Reviewing a minibinder against the chromophore lyase CpcS/CpeS

The site on the cyanobacterial chromophore lyase CpcS/CpeS poses a problem of mixed chemistry. Its strands present aromatic and aliphatic side chains among glutamine, threonine, serine and histidine, so a binder has to cover greasy surface while accommodating polar groups that would otherwise pair with water.

Target sequence: MNVTEFFQQSTGKWFSQRTHHHSTAQTPESGKSDIYIEWLENDAPTVVQLCQQQQVNPATALGGMQIRWEGFVAHSPDKQRGSTVVVAIADDTNPTQGRILQSNPDKTGSPVLAGHYTMGEDEALTLVTDIDSVSAEERIWFAGPNLRLRTRVLKTPEGVTTAAFYSEIRMGGAQ

Starting minibinder, 72 residues: MRVERFSVSFELDGRLRIRVDLILIYVDEPDGRERVLIERRYTYFRREGGRWVEVETYDAEPVEIVRPRARR

Folding the sequences together gives this model.
């Protein structure tokens, strides 16, 4: 499975549960969300705009995902909503890796997060994003056509300080 | 009734390991939809004397959803 096929398989409506774990071994923080993912063709206006904002040639874009979510975090009665666009950029020399561009979910038009991806032989997607001295590493895979699992860790110079686990169950859409 | 089980582990600071056990229980509803009961257990291990020692278990509150029956 390549990154394009991975993105296309991610389309649909998902019920997501997450927990965040801290190095202090305290009780994990929980949340749950409905997630809606749509495939974006490499020539979609949102894809082209994101590439242009990051001074990336849009011809190198493989495609993207429009991701929208709504849900609750622990101890908050208010439903939270957000959206983001994720675009995969081809690597000229290695088809199993490349760049990731992601729009800021909190503000339209703000600088996007940039990182890189690797598609493993185990068909898992690994995303790595660096912000200052912190690195976020996320691993995503399908445990079945209707079950998506995800882990995310934050790495600092002192070590891994936070981890999150997500289970995402398809509620509708493709597959 | 169908049951799926998954286990995922990750480590923090080389001293804390967390194993997540995910259990999905699928039950057919009379109306043709599918009910899914979702259970999660977190087991925490600390590195002590060159071993991983279980120190805590946390069971998340079970969640139940109903969806159109997935093709298998």
């Amino acid at each position: 499975m390549n990154v394009t096929e991975f993105f296309q398989q991610s389309t649909g409506k998902w019920f997501s549960q997450r927990t965040h774990h801290h190095s202090t071994a305290q009780t994990p923080e929980s949340g749950k969300s409905d997630i809606y993912i749509e495939w974006l063709e490499n020539d979609a206006p949102t894809v082209v705009q994101l590439c242009q904002q990051q001074q990336v040639n849009p011809a190198t874009a493989l495609g993207g995902m429009q991701i929208r979510w709504e849900g609750f975090v622990a101890h908050s009665p208010d439903k939270q909503r957000g959206s983001t666009v994720v675009v995969a950029i081809a690597d000229d020399t290695n088809p199993t890796q490349g760049r990731i561009l992601q729009s800021n979910p909190d503000k339209t038009g703000s600088p996007v997060l940039a990182g890189h991806y690797t598609m493993g032989e185990d068909e898992a997607l690994t995303l790595v994003t660096d912000i200052d001295s912190v690195s976020a590493e996320e691993r995503i895979w399908f445990a079945g056509p209707n079950l998506r699992l995800r882990t995310r860790v934050l790495k600092t110079p002192e070590g891994v300080t936070t981890a999150a686990f997500y289970s995402e169950i398809r509620m509708g859409g493709a597959q | 009734m169908r049951v799926e089980r998954f286990s995922v582990s990750f480590e923090l600071d080389g001293r804390l390991r967390i194993r997540v056990d995910l259990i999905l229980i699928y039950v057919d509803e009379p109306d043709g939809r599918e009910r899914v009961l979702i259970e999660r257990r977190y087991t925490y291990f600390r590195r002590e004397g060159g071993r991983w020692v279980e120190v805590e278990t946390y069971d998340a509150e079970p969640v139940e959803i109903v969806r159109p029956r997935a093709r298998r």

All structures here are computed, and whether a change helps or harms binding is a prediction that no measurement has confirmed. Each trial makes one or more swaps in the incumbent, the best binder so far, and is compared with it.

Trial 1, I65L, leaves predicted affinity about the same. In the binder's fifth strand, isoleucine rests against target F15, I169 and M171. Leucine gives up I169, but binder L24 picks it up, which may compensate. The starting design remains the incumbent.

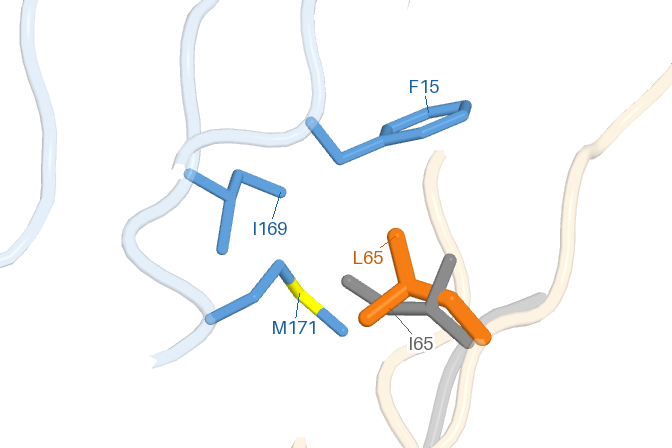
I65L beside target F15, I169 and M171, with the old side chain gray, the new one orange and target residues blue. Each close-up shows one of several predicted models, with close polar atoms joined by dashes; the discussion ignores those that don't recur across predictions.

Trial 2 makes L24Q, with no clear change in predicted binding. Glutamine meets target L147 as leucine does, suggesting that this second-strand position tolerates a polar tip. The swap is not kept.

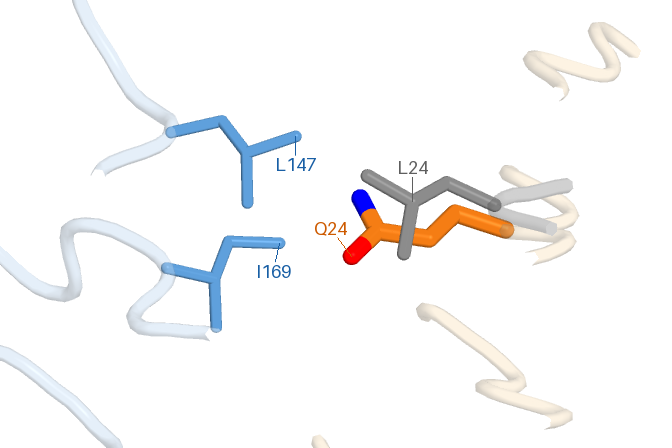
L24Q with target L147 and I169.

Trial 3 combines Y58N, V63I and R67W and is a far poorer predicted binder. Asparagine loses the tyrosine's contacts with target T27 and P28, and binder residue 63 loses target F15. Tryptophan lies against target N146 and I169 but lacks the arginine's hydrogen bond to the backbone of target R170. Any of these losses could matter, and all three swaps are dropped.

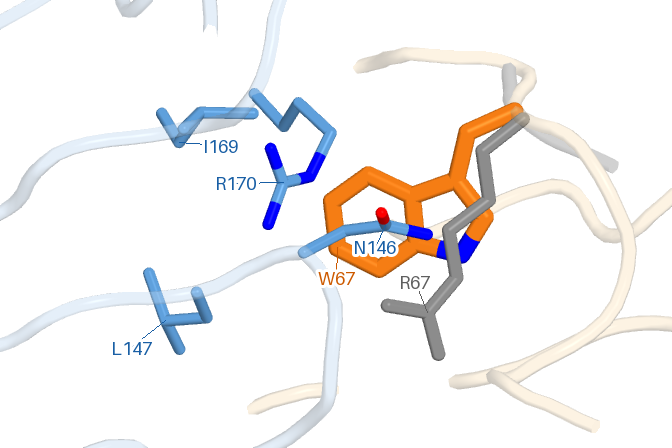
R67W near target N146, L147, I169 and R170, with the old binder laid onto the new pose.

Trial 4, L22I with D28P, is predicted to leave the complex about as stable. Binder residue 22 trades target S167 for F165, while binder residue 28 has no lasting contact in either form. The incumbent stands.

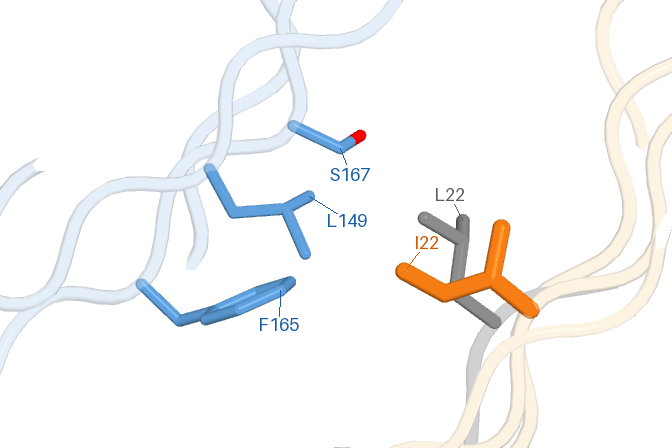
L22I with target L149, F165 and S167.

Trial 5 makes V36I, which is predicted to stabilize the complex. In the binder's third strand, valine only grazes target I169, whereas isoleucine, one carbon larger, settles against it. Fuller hydrophobic contact is the likely reason, although hydrogen bonds also shift elsewhere. This design becomes the incumbent.

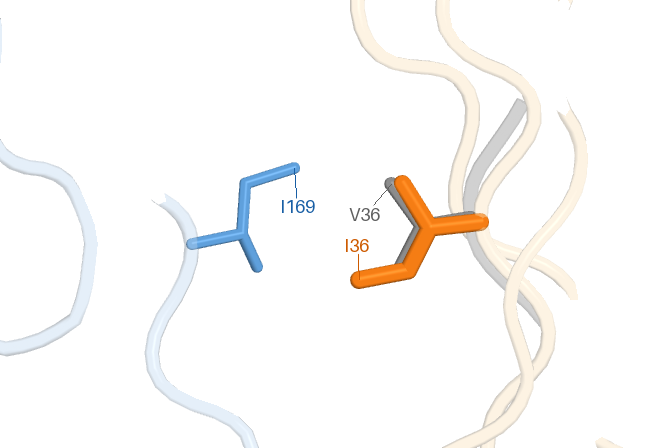
V36I beside target I169.

Trial 6 brings L12P, I23T and E56D, and predicted affinity is far lower. In the incumbent, loop residue L12 touches target H21, H22, S23, V160, T162 and A163, while the other two positions have little or no contact. The variant cannot be placed reliably on the target, so contacts do not reveal which swap is responsible. None is kept.

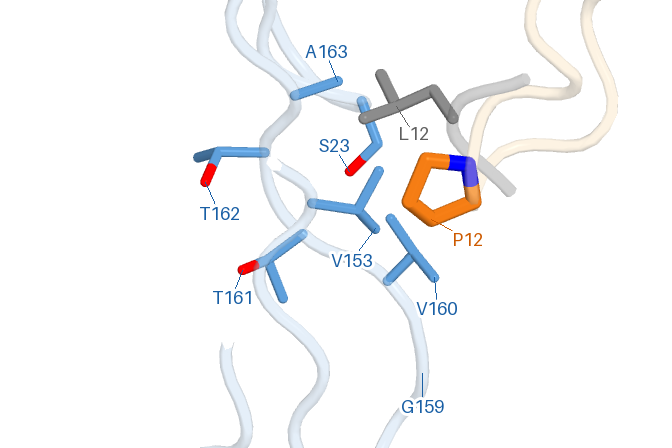
L12P near target S23, V160, T162 and A163, with the variant laid onto the earlier design's pose.

Trial 7 combines R40E, Y42F and A70P and is a better predicted binder. Arginine hydrogen-bonds to target S167 and the backbone of Q17; glutamate keeps S167 and bonds to the Q17 side chain, a natural partner for a carboxylate. Phenylalanine gives up the tyrosine's hydrogen bond to target T19 but stays against T19 and H21 and adds F165. Proline firms up a marginal contact with target N146. The gain cannot be assigned to one swap, and all three enter the incumbent.

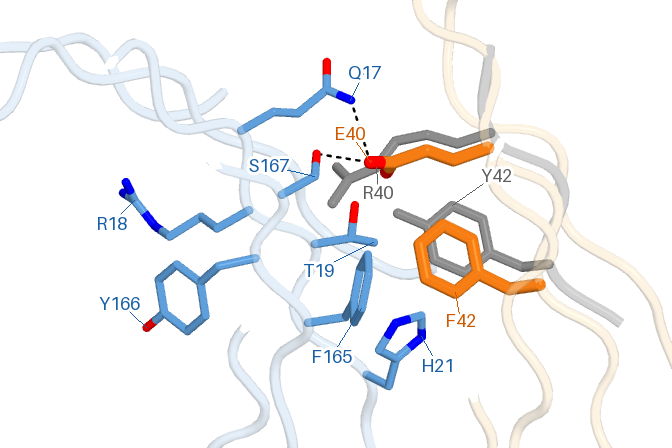
R40E and Y42F with target Q17, T19, H21, F165 and S167.

Trial 8 makes I18L, Y44I and P68R, and predicted affinity is essentially unchanged. Binder residue 18 leaves target H21, residue 44 keeps touching H21 without its hydrogen bond, and residue 68 loses a faint contact with target M171. That hydrogen bond therefore looks dispensable. The incumbent stays.

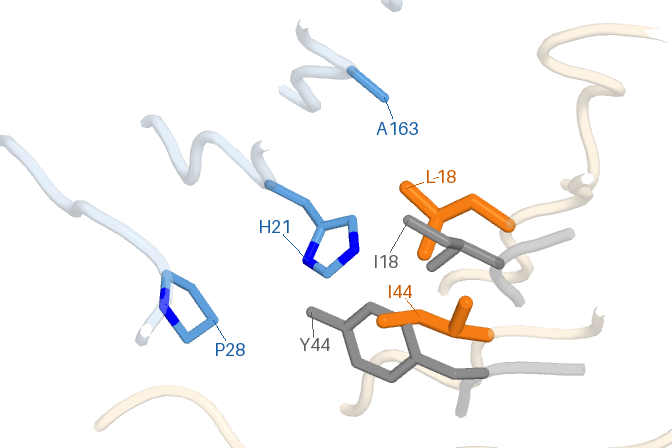
Y44I and I18L with target H21, P28 and A163.

Trial 9 pairs L12P with Y44F, and predicted affinity is higher. Proline leaves target H22 and S23, keeps V160 and A163, and gains V153, a more hydrophobic set of neighbors. Phenylalanine loses the hydrogen bond to target H21 but touches both H21 and P28. Binder F10 also trades target F165 for V153. Better nonpolar matching may explain the gain, though neither swap is isolated. Both are carried forward, so proline at 12 is not by itself enough to explain trial 6.

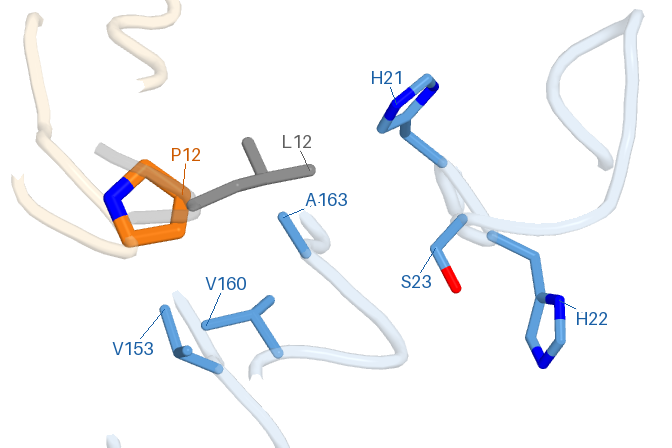
L12P with target H22, S23, V153, V160 and A163.

Trial 10, with F10V, I65L and R67Q, is predicted to destabilize the complex. Binder F10 spans target T151, V153 and A163, but valine reaches only T151. Leucine at 65 loses target M171, while glutamine preserves the bond to the target R170 backbone and adds one to G172. Since I65L alone is neutral in trial 1, the smaller residue at 10 is the leading suspect. The swaps are discarded.

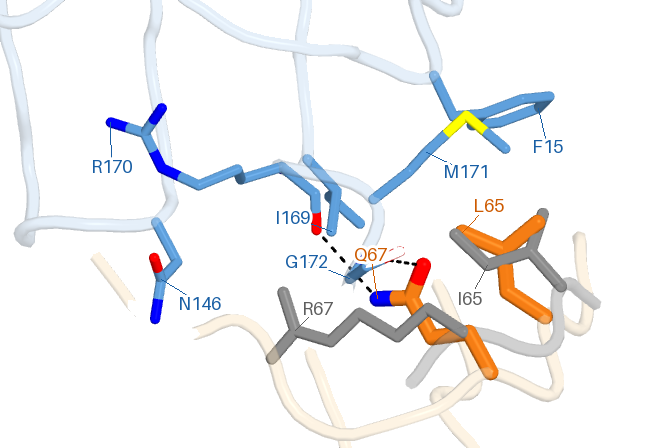
R67Q and I65L with target F15, I169, R170, M171 and G172.

Trial 11 pairs F6Y with R71P and is a much poorer predicted binder. In the incumbent, F6 sits on target A143 and L147, and R71 has no lasting contact. The variant has no dependable modelled placement. A hydroxyl could be costly on that nonpolar patch, but this trial cannot exclude the proline. Neither is kept.

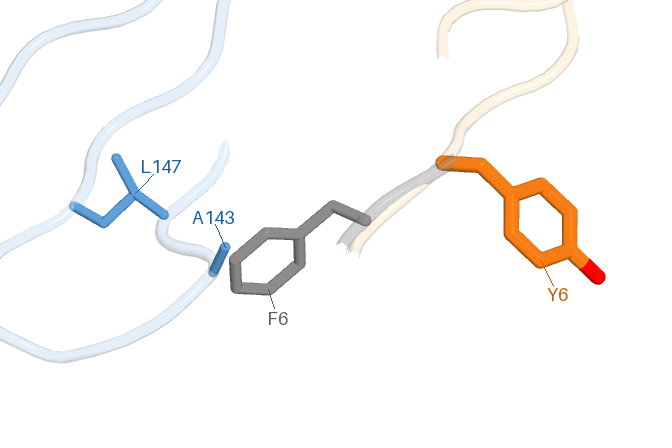
F6Y near target A143 and L147, with the variant laid onto the earlier design's pose.

Trial 12, D13E, makes no appreciable difference to predicted affinity. Both acidic side chains touch target V160 from the binder's loop, and the extra length finds no new partner. Aspartate stays.

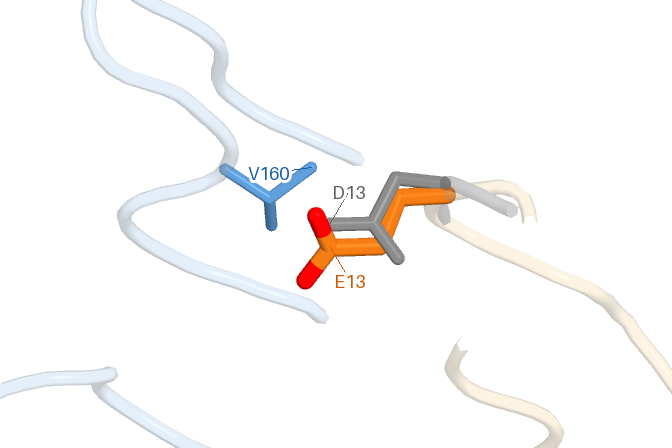
D13E beside target V160.

Trial 13 makes I25V, I38V and E40Q and is a comparable predicted binder. Binder residue 25 makes no lasting contact, and valine at 38 loses target F15 and only brushes I169. Glutamine at 40 keeps the hydrogen bonds to target Q17 and S167, suggesting that a negative charge is not essential there. The incumbent is unchanged.

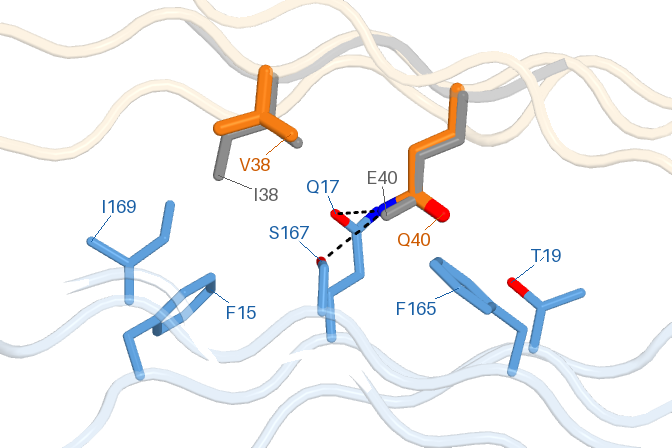
E40Q and I38V with target F15, Q17, F165, S167 and I169.

Trial 14, F10P with V20S, is predicted to destabilize the complex greatly. The swaps remove the ring covering target T151, V153 and A163 and put a polar group where valine meets target F165. Proline also lacks the backbone NH used in strand pairing and may disturb the binder's first strand. With no trustworthy model of the complex, these remain possibilities, and both swaps are dropped.

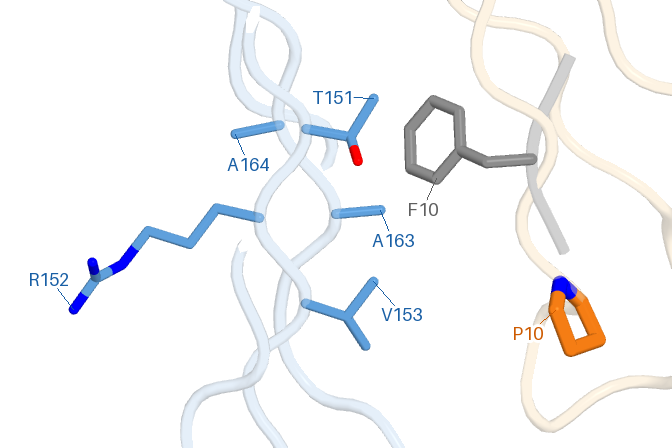
F10P near target T151, V153 and A163, with the variant laid onto the earlier design's pose.

Trial 15 combines F10L, F44V and R67A, and predicted affinity is lower. Leucine leaves target T151 and V153 for S23, V160 and T162, valine loses target H21 and P28, and alanine loses the bond to target R170. The whole binder shifts, taking its F6 off target A143 and L147 and its V8 off target W141. New contacts from binder R2 and E4 apparently do not compensate. No swap can be singled out, and none is kept.

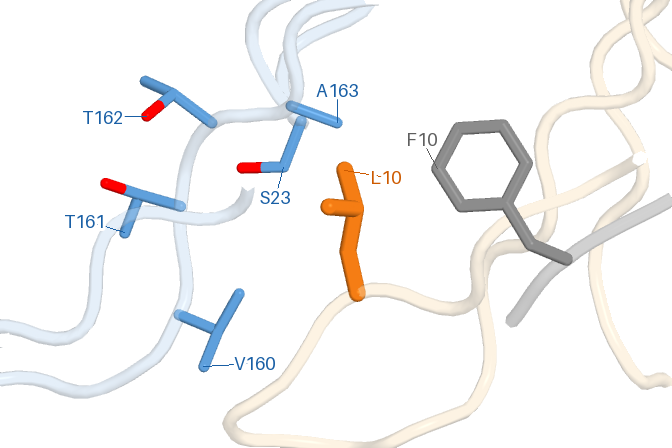
F10L near target S23, V160, T162 and A163, with the old binder laid onto the new pose.

Trial 16, V53I with R71P, leaves predicted binding about level. Neither position holds a target contact before or after, and the incumbent stays. The tolerance of R71P here points toward F6Y as the cause in trial 11.

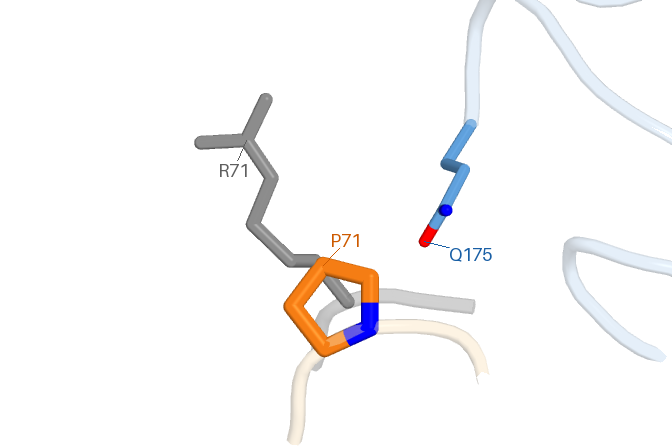
R71P with target Q175.

Trial 17 pairs F6Y with E40R, and predicted affinity is far lower. The swaps alter the ring on target A143 and L147 and the hydrogen-bonding partner of target Q17 and S167, and no reliable bound arrangement emerges. Earlier incumbents accommodate arginine at 40, so the tyrosine is again the likelier cause, perhaps because its hydroxyl would be buried without a partner. Both swaps are rejected.

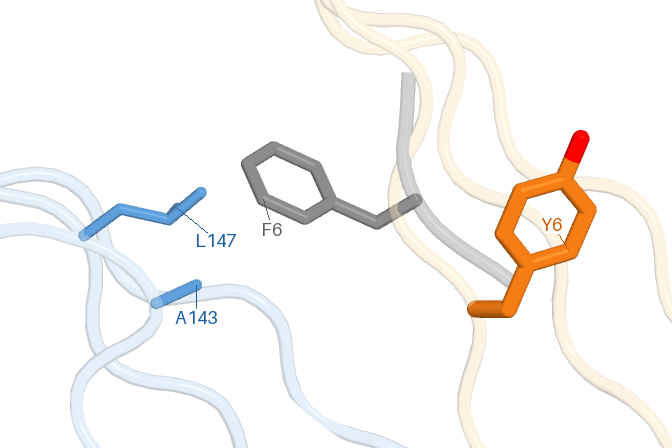
F6Y beside target A143 and L147, with the variant superposed on the earlier design's pose.

The best design overall is that of trial 9, a far better predicted binder than the start, with a confidently modelled interface. It carries L12P, V36I, R40E, Y42F, Y44F and A70P.

Final sequence: MRVERFSVSFEPDGRLRIRVDLILIYVDEPDGRERILIEERFTFFRREGGRWVEVETYDAEPVEIVRPRPRR

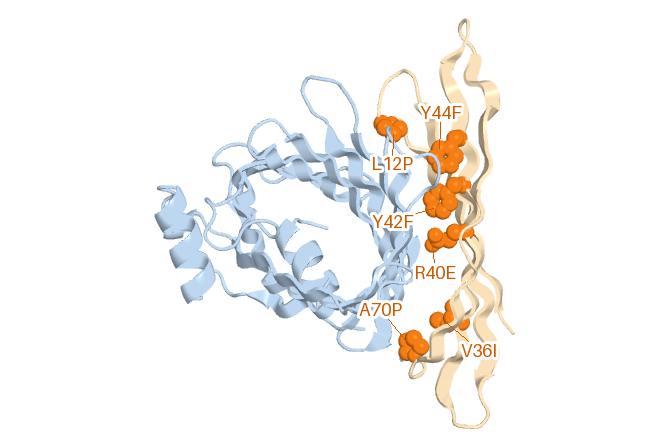
The whole final complex, with the target pale blue, the binder pale orange and side chains that differ from the start as orange spheres.

The predictions favor a broad hydrophobic sheet with a few well-placed hydrogen bonds. On the binder's first strand, F6 covers target A143 and L147, V8 meets target W141 and F165, and F10 spans target T151, V153 and A163, with loop residue P12 alongside. Binder I36, I38, V63 and I65 cover the patch formed by target F15, I169 and M171; isoleucine over valine at 36 is the only gain traced to a single swap. Phenylalanines at binder 42 and 44 suit the surface around target T19, H21 and P28 without needing hydroxyls. For polar contacts, the predictions favor glutamate or glutamine at binder 40, facing target Q17 and S167, and, less certainly, a donor at binder 67 that reaches the backbone of target R170.

They disfavor tyrosine at binder 6 and smaller side chains or proline at binder 10, although each of these appears only together with other swaps. Swaps that merely preserve a contact, such as L24Q and D13E, bring no predicted gain.